# Fitting a nanobody to a LysM protein

An arginine, long and positively charged, sits on a strand at this binding site, among hydrophobic neighbours and near a short helix. It belongs to the target, a LysM peptidoglycan-binding domain-containing protein from Bacillota. All structures here are models, and every verdict on binding is computed from them rather than measured.

Target sequence: MEYLIYRVRKGENAEDVARKTGVAARRICALNNCREEQIEEGVRLLIAQAEGREYVVRPFDSLSSVARRFNVSEKHILENNALTSPTLFIGQKLYV

Starting nanobody: QVQLVESGGGLVQAGGSLRLSCAASGFTFSTYNMYWYRQAPGKEREWVAAIIVLINSAEYADSVKGRFTISRDNAKNTVYLQMNSLKPEDTAVYYCYVFNGNQYWGQGTQVTVSA

A model of the two together, with the target as the first chain:
Amino acid sequence: MEYLIYRVRKGENAEDVARKTGVAARRICALNNCREEQIEEGVRLLIAQAEGREYVVRPFDSLSSVARRFNVSEKHILENNALTSPTLFIGQKLYV
Amino acid sequence: QVQLVESGGGLVQAGGSLRLSCAASGFTFSTYNMYWYRQAPGKEREWVAAIIVLINSAEYADSVKGRFTISRDNAKNTVYLQMNSLKPEDTAVYYCYVFNGNQYWGQGTQVTVSA
């Protein structure tokens, strides 16, 4: 997990920040405890850039089963993806 | 109204220590990340440290890792920056920052580190 500070530039919205940093807007907002519409010029956002491989959650996956599959801790997955809950959703994108 | 008030700055010789405080009010302190930034003369304001609520962790700029420690006291609505092994290049105005849906800065506290 690599952390950086992103200063929102003139005319950028949450999607622009997400594209530039490679981090989904929803994950940025979770880490900063904000809504996407609150992301505007001048705001300093904490960005947690995921390391590792991309994995899409499948039926019957749990946090523990994904952690075992990729030989990482559950804490690693939670932090690497800025998750507040161990609940996974089918189709959810994770970096492991 | 959100207020951030820094204190604890001053003049110190290289190798010395200072502890900065930022008293916060007007928002739910414990639910938002808190940050320290600094700005040296003629330079852009740069990030120094953060407390990350979501994962209950602290992060630091590379230039201060191992020397500075950020902490918070939720009962006093105060965030701290313990600065050890200070260097002349740490000389700056230090700012407390929060983004709680709006961005807020404190007035800053001057830290001067003499050679």
């Amino acid at each position: 997990m690599e952390y950086l500070i992103y200063r929102v530039r003139k005319g950028e919205n949450a999607e622009d920040v997400a594209r530039k940093t490679g981090v989904a807007a929803r994950r940025i907002c979770a880490l900063n405890n904000c809504r996407e519409e609150q992301i505007e010029e001048g705001v300093r956002l904490l960005i947690a850039q995921a390391e590792g491989r991309e994995y899409v959650v499948r039926p019957f996956d749990s946090l523990s089963s994904v952690a075992r599959r990729f030989n990482v801790s559950e804490k690693h997955i939670l932090e690497n993806n800025a998750l507040t809950s161990p609940t996974l959703f089918i189709g959810q994108k994770l970096y492991v | 109204q959100v207020q951030l008030v820094e204190s604890g700055g001053g003049l110190v010789q290289a190798g010395g220590s200072l502890r900065l405080s930022c008293a916060a009010s007007g928002f739910t302190f414990s639910t938002y990340n808190m940050y320290w930034y600094r700005q040296a003369p003629g330079k852009e304001r740069e990030w120094v440290a953060a407390i990350i609520v979501l994962i209950n962790s602290a992060e630091y700029a590379d230039s201060v890792k191992g020397r500075f420690t950020i902490s918070r006291d939720n009962a006093k609505n105060t965030v701290y920056l313990q600065m050890n092994s200070l260097k002349p290049e740490d000389t700056a105005v230090y700012y407390c920052y929060v983004f709680n849906g709006n961005q807020y800065w404190g007035q800053g506290t001057q830290v001067t580190v003499s050679a």

Residues are numbered sequentially along each chain, not by an antibody scheme. Each step mutates the template, meaning the best design so far, and is compared with it.

## 1. Y35Q

Q: What happens when the binder's Tyr35, in CDR1, becomes glutamine?

A: Y35Q is predicted to strengthen binding and enters the template. The tyrosine lay against target Ile5 and Leu46 and hydrogen-bonded to Asn32, whereas glutamine only grazes Ile5, Arg44 and Leu46. However, binder Asn33 and Ala50 now reach Leu46, and binder Ile52 reaches Leu31. Removing the ring may let these neighbours settle closer.

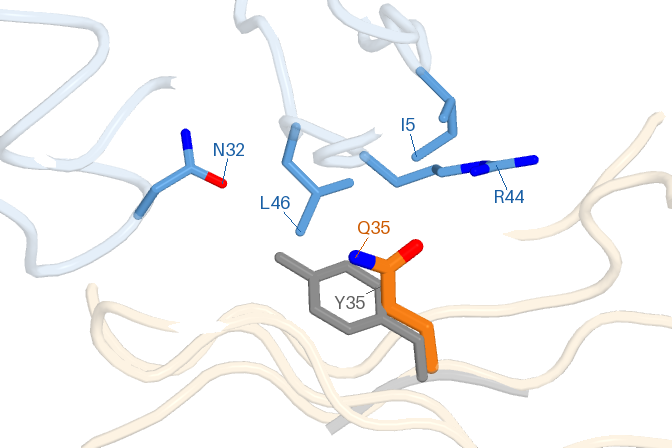
Y35Q, with the old side chain gray, the new one orange, and target Ile5, Asn32, Arg44 and Leu46 blue. Throughout, dashed lines are the polar contacts of just the one model drawn; only those that persist from model to model count as bonds in the text.

## 2. I52L and Y97Q

Q: How does the binder fare with I52L in CDR2 and Y97Q in CDR3?

A: The pair is predicted to weaken binding greatly and is dropped. Ile52 rested on target Tyr3 and Leu31, while Tyr97 lay along target Arg44 and hydrogen-bonded to its backbone. The variant has no reliable modelled pose, and neither mutation can be singled out.

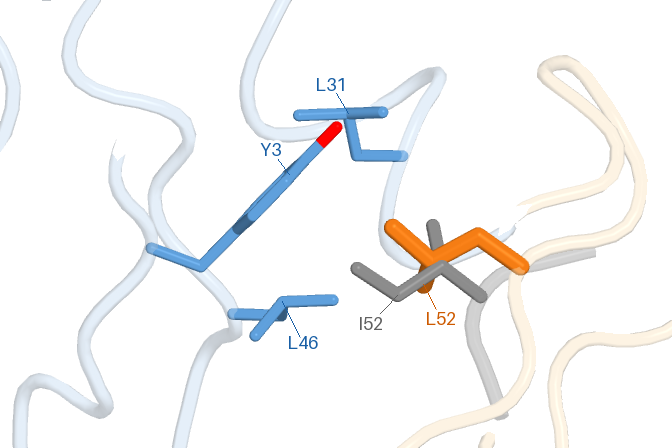
I52L beside target Tyr3, Leu31 and Leu46.

## 3. N33L and F99L

Q: What do leucines do at binder positions 33 in CDR1 and 99 in CDR3?

A: Predicted binding is about unchanged, so the template stays. Asn33 hydrogen-bonded to the target's Leu31 backbone and touched Leu46; Leu33 instead meets Ile5, Arg44 and Leu45. Phe99 nestled among target Cys34, Gln38, Val43 and Leu45, of which Leu99 keeps only Cys34.

The whole binder shifts. Its Thr31 and Tyr32 leave target Asn33 and its Tyr37 leaves Arg44, while its Trp47 finds Arg44 and its Ile52 finds Leu4 and Ile5. Gains and losses may roughly cancel.

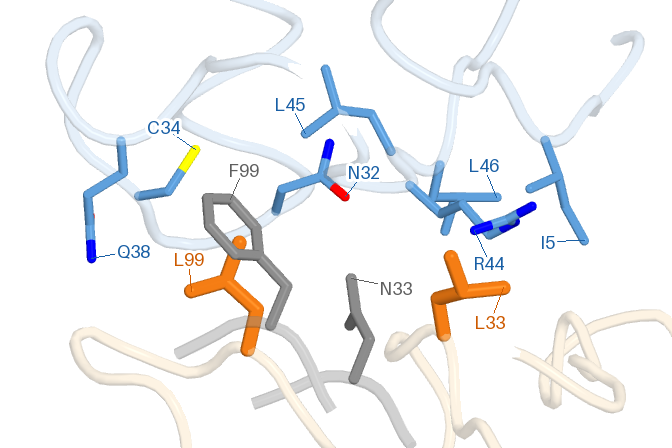
N33L and F99L among target Ile5, Asn32, Cys34, Gln38, Arg44, Leu45 and Leu46.

## 4. Y32N

Q: What follows from replacing Tyr32 in the binder's CDR1 with asparagine?

A: Y32N is predicted to weaken binding sharply and is not kept. The ring covered target Asn33, which the shorter side chain hardly reaches. A new contact between binder Leu54 and target Ala30 does not compensate. The ring's broad surface probably matters, though this local change does not fully explain so large a drop.

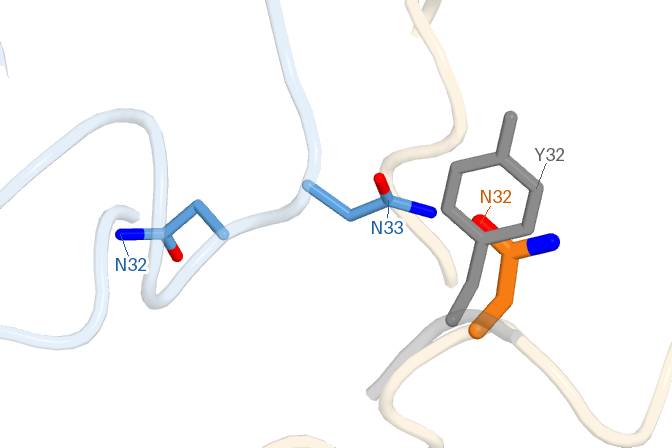
Y32N next to target Asn32 and Asn33.

## 5. I55D and Y97Q

Q: What if the binder combines I55D in CDR2 with Y97Q?

A: Together they are predicted to weaken binding severely, and the template stands. Ile55 touched target Tyr3, and Tyr97 held Arg44; the variant cannot be placed with confidence. Aspartate brings a negative charge near target Glu79, but Y97Q also appeared in step 2, so the aspartate's share is unknown.

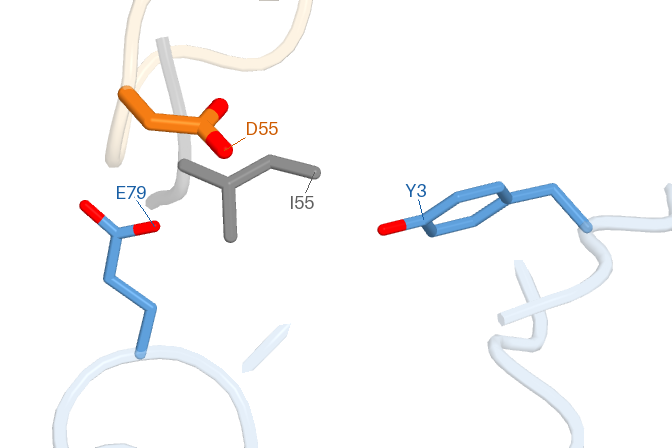
I55D laid onto the template's pose, with target Tyr3 and Glu79.

## 6. Y97I

Q: What does isoleucine alone do at binder position 97?

A: It is predicted to weaken binding greatly, with no dependable pose, and is discarded. Isoleucine is hydrophobic, but has neither a flat ring to lay along target Arg44 nor a hydroxyl for its backbone. This isolated mutation suggests that losing Tyr97 could be enough to account for steps 2 and 5.

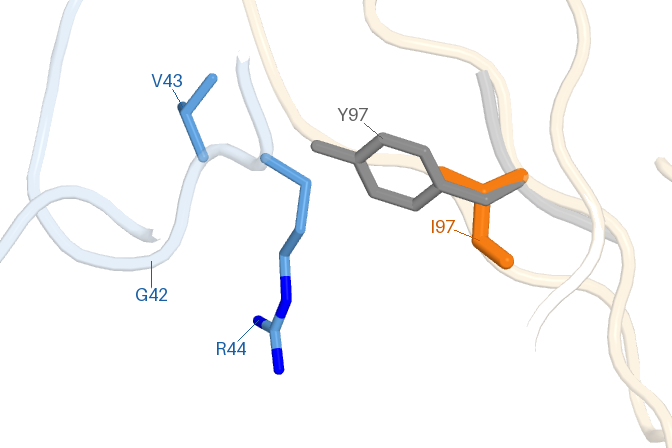
Y97I laid onto the template's pose, with target Gly42, Val43 and Arg44.

## 7. Y97L and G101R

Q: How do Y97L and G101R, both in the binder's CDR3, turn out?

A: This combination is predicted to weaken binding drastically and is set aside. Leucine cannot make the tyrosine's hydrogen bond to target Arg44, and a bulky, charged arginine replaces a glycine that just brushed target Gln38. No convincing pose emerges, and the effect of G101R cannot be separated.

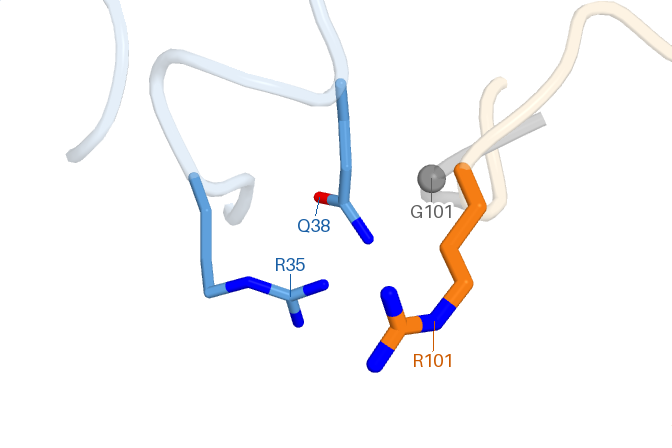
G101R laid onto the template's pose, with target Arg35 and Gln38.

## 8. I52T

Q: What is the effect of threonine at position 52 in the binder's CDR2?

A: I52T is predicted to strengthen binding and joins Y35Q in the template. Threonine keeps isoleucine's contact with target Tyr3 but gives up Leu31. Binder Leu54 also leaves Leu31, and Ile55 leaves Tyr3. Meanwhile, binder Gln35 gains a hydrogen bond to the target's Arg44 backbone. The smaller, more polar side chain may allow a seating that favors this bond.

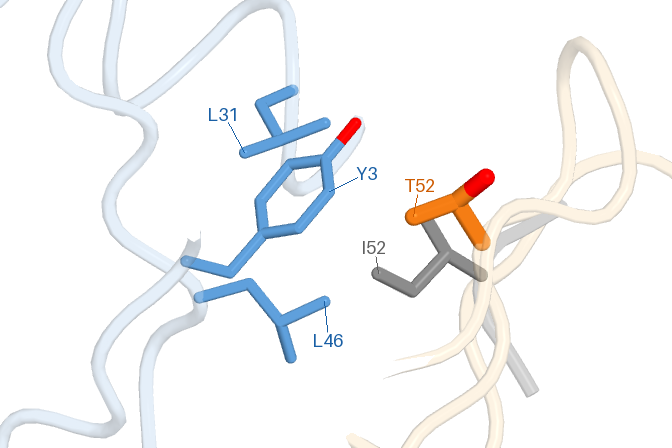
I52T with target Tyr3, Leu31 and Leu46.

## 9. L54S and Q103T

Q: What comes of L54S in the binder's CDR2 together with Q103T in CDR3?

A: The two are predicted to strengthen binding, and both are carried forward. Leu54 skimmed target Leu78, Leu83 and Thr84, while Ser54 skims Glu79. Gln103 pressed on target Val43, which Thr103 scarcely meets. These contacts do not explain the gain, and neither mutation can claim it alone.

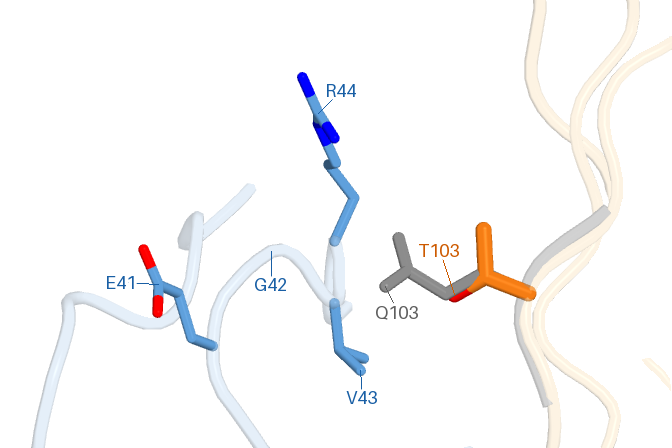
Q103T near target Glu41, Gly42, Val43 and Arg44.

## 10. Y97H

Q: What happens with histidine in place of the binder's Tyr97?

A: Y97H is predicted to weaken binding, so tyrosine stays. The smaller ring still lies on target Arg44 but loses the backbone hydrogen bond, presumably for lack of reach. Binder Gln35 loses its own bond to that backbone, and both Gln35 and Ala50 come away from target Leu46.

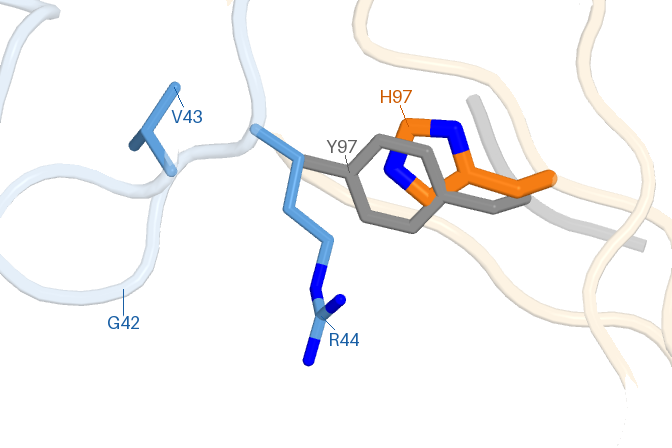
Y97H with target Gly42, Val43 and Arg44.

## 11. N33I and V53T

Q: How does the binder respond to N33I in CDR1 plus V53T in CDR2?

A: The pair is predicted to weaken binding and is left behind. Ile33 touches target Leu31, Asn32 and Leu46, but cannot reproduce asparagine's hydrogen bond to the Leu31 backbone. Binder Gln35 and Ala50 lose Leu46, and Thr52 loses Tyr3. Position 53 has no lasting target contact either way, making N33I the likelier cause, though it is not tested alone.

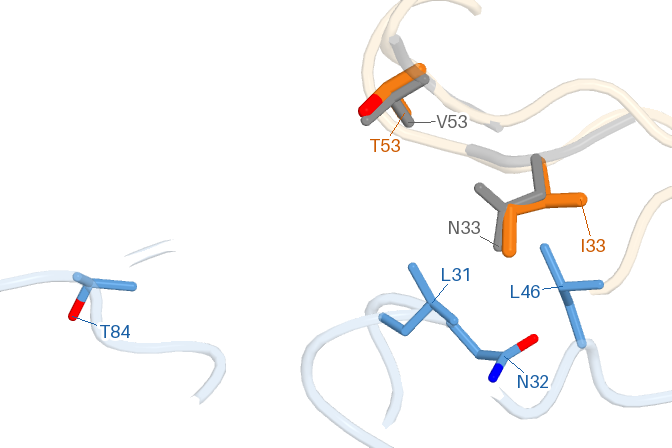
N33I and V53T with target Leu31, Asn32, Leu46 and Thr84.

## 12. V53I

Q: What does isoleucine do in place of Val53 in the binder's CDR2?

A: V53I leaves predicted binding essentially level, and the template keeps valine. Neither side chain engages the target consistently, so the extra carbon probably has little to act on.

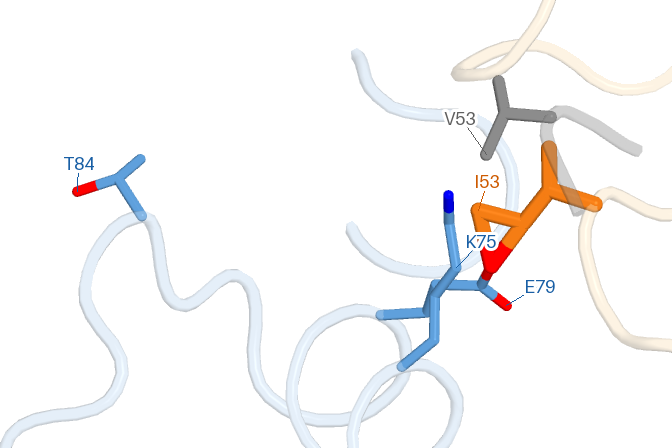
V53I with target Lys75, Glu79 and Thr84.

## 13. T52V and F99L

Q: What results when the binder takes T52V in CDR2 and F99L in CDR3?

A: The combination is predicted to weaken binding greatly and is rejected, with no trustworthy pose. Valine removes the hydroxyl from the residue touching target Tyr3, and leucine removes the ring set among target Cys34, Gln38, Val43 and Leu45. F99L was tolerated in step 3, with a different partner mutation and a shifted pose, so the blame cannot be assigned.

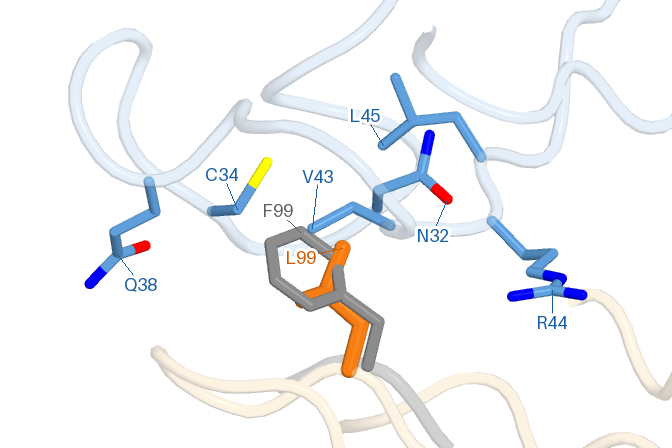
F99L with target Asn32, Cys34, Gln38, Val43, Arg44 and Leu45.

## 14. F99R

Q: What if the binder's Phe99 becomes arginine?

A: F99R is predicted to weaken binding steeply, and phenylalanine remains. The model finds no secure pose. The ring occupied a largely nonpolar patch formed by target Cys34, Val43 and Leu45 alongside Gln38, where burying a charge is likely to be costly.

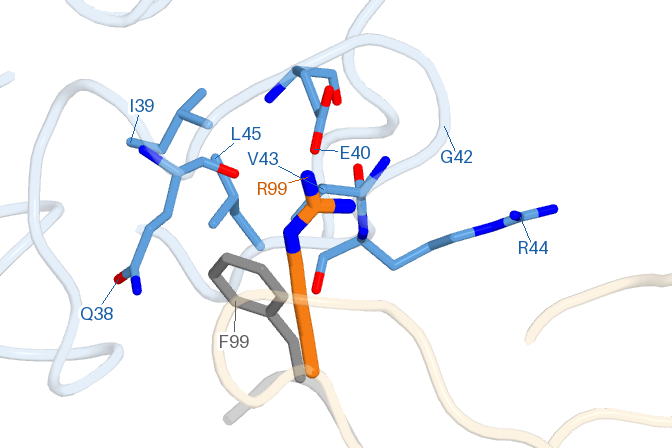
F99R laid onto the template's pose, with target Gln38, Ile39, Glu40 and Gly42 through Leu45.

## 15. Y97W

Q: How does tryptophan fare at binder position 97?

A: Y97W is predicted to weaken binding greatly and is not adopted. It keeps tyrosine's contact with target Arg44 but not the backbone hydrogen bond, and binder Gln35 and Ala50 part from target Leu46. Like histidine, it suggests that a ring is insufficient without a well-placed hydroxyl. Its bulk may add to the cost.

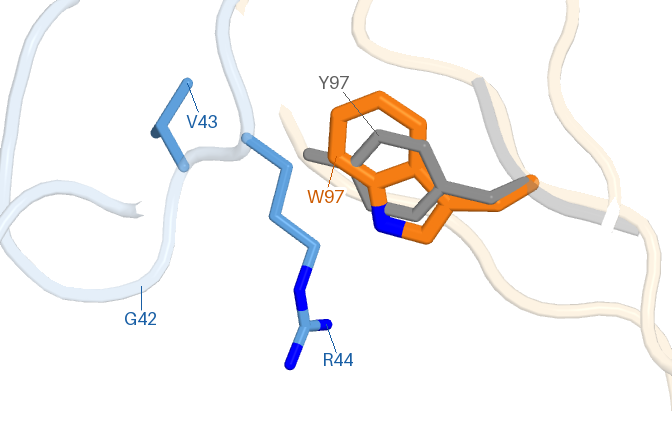
Y97W with target Gly42, Val43 and Arg44.

## 16. Q35Y and T52I

Q: What happens when binder positions 35 and 52 return to their starting residues, through Q35Y and T52I?

A: The reversal is predicted to weaken binding by a wide margin, so the template holds. Tyr35 lies on target Ile5 and Leu46 but lacks glutamine's bond to the Arg44 backbone. Ile52 keeps Tyr3 and adds Leu46. Binder Asn33 and Ala50 lose Leu46, and binder Thr31 loses a hydrogen bond to target Asn33. As steps 1 and 8 suggest, larger side chains here may crowd out their neighbours.

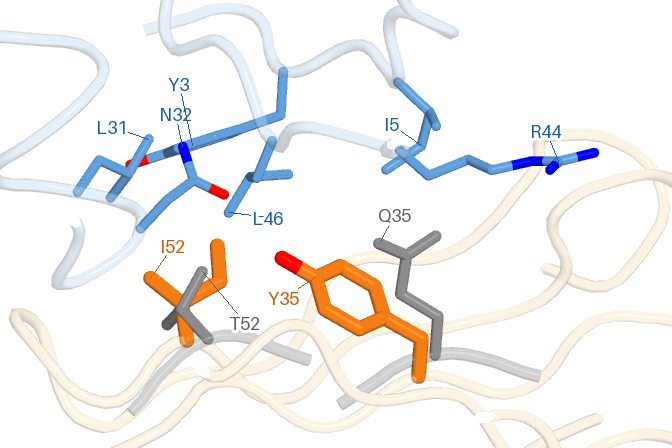
Q35Y and T52I with target Tyr3, Ile5, Leu31, Asn32, Arg44 and Leu46.

## What this target wants

The best design is the template from step 9, carrying Y35Q, I52T, L54S and Q103T. Its modelled interface is confident, and it is predicted to bind far more strongly than the starting nanobody.

Final nanobody: QVQLVESGGGLVQAGGSLRLSCAASGFTFSTYNMQWYRQAPGKEREWVAAITVSINSAEYADSVKGRFTISRDNAKNTVYLQMNSLKPEDTAVYYCYVFNGNTYWGQGTQVTVSA

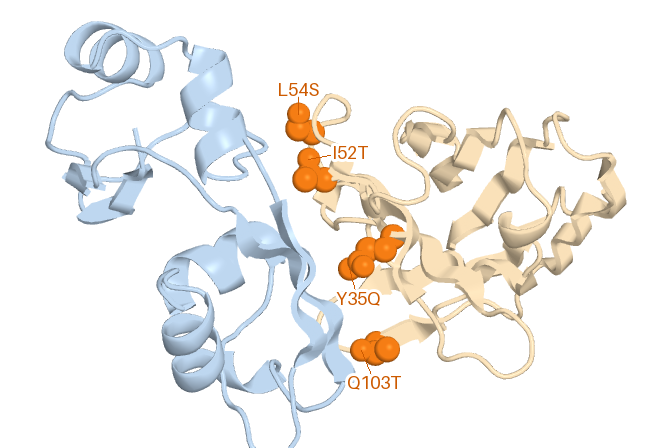
The final complex, with the target pale blue, the binder pale orange and the mutated side chains as orange spheres.

The predictions favor a binder that grips target Arg44 by both backbone and side chain. Binder Tyr97 and Gln35 supply the hydrogen bonds, while Tyr97 and framework Tyr37 and Trp105 surround the residue. Every variant lacking Tyr97 is predicted to bind more weakly.

They also favor binder Phe99 on the nonpolar patch around target Val43 and Leu45, binder Tyr32 against target Asn33, and a hydrogen-bonding asparagine at binder position 33 for the target's Leu31 backbone. A small, polar threonine suits binder position 52, joining Ser57 and Glu59 at target Tyr3. Binder Ala50 and Trp47 cover target Leu46 and Ile5, respectively.

Ser54 and Thr103 in the binder are supported only as a pair, and position 53 appears to offer little. The models argue against arginine at binder position 99, asparagine in place of the ring at 32, and restoring the bulkier residues at 35 and 52.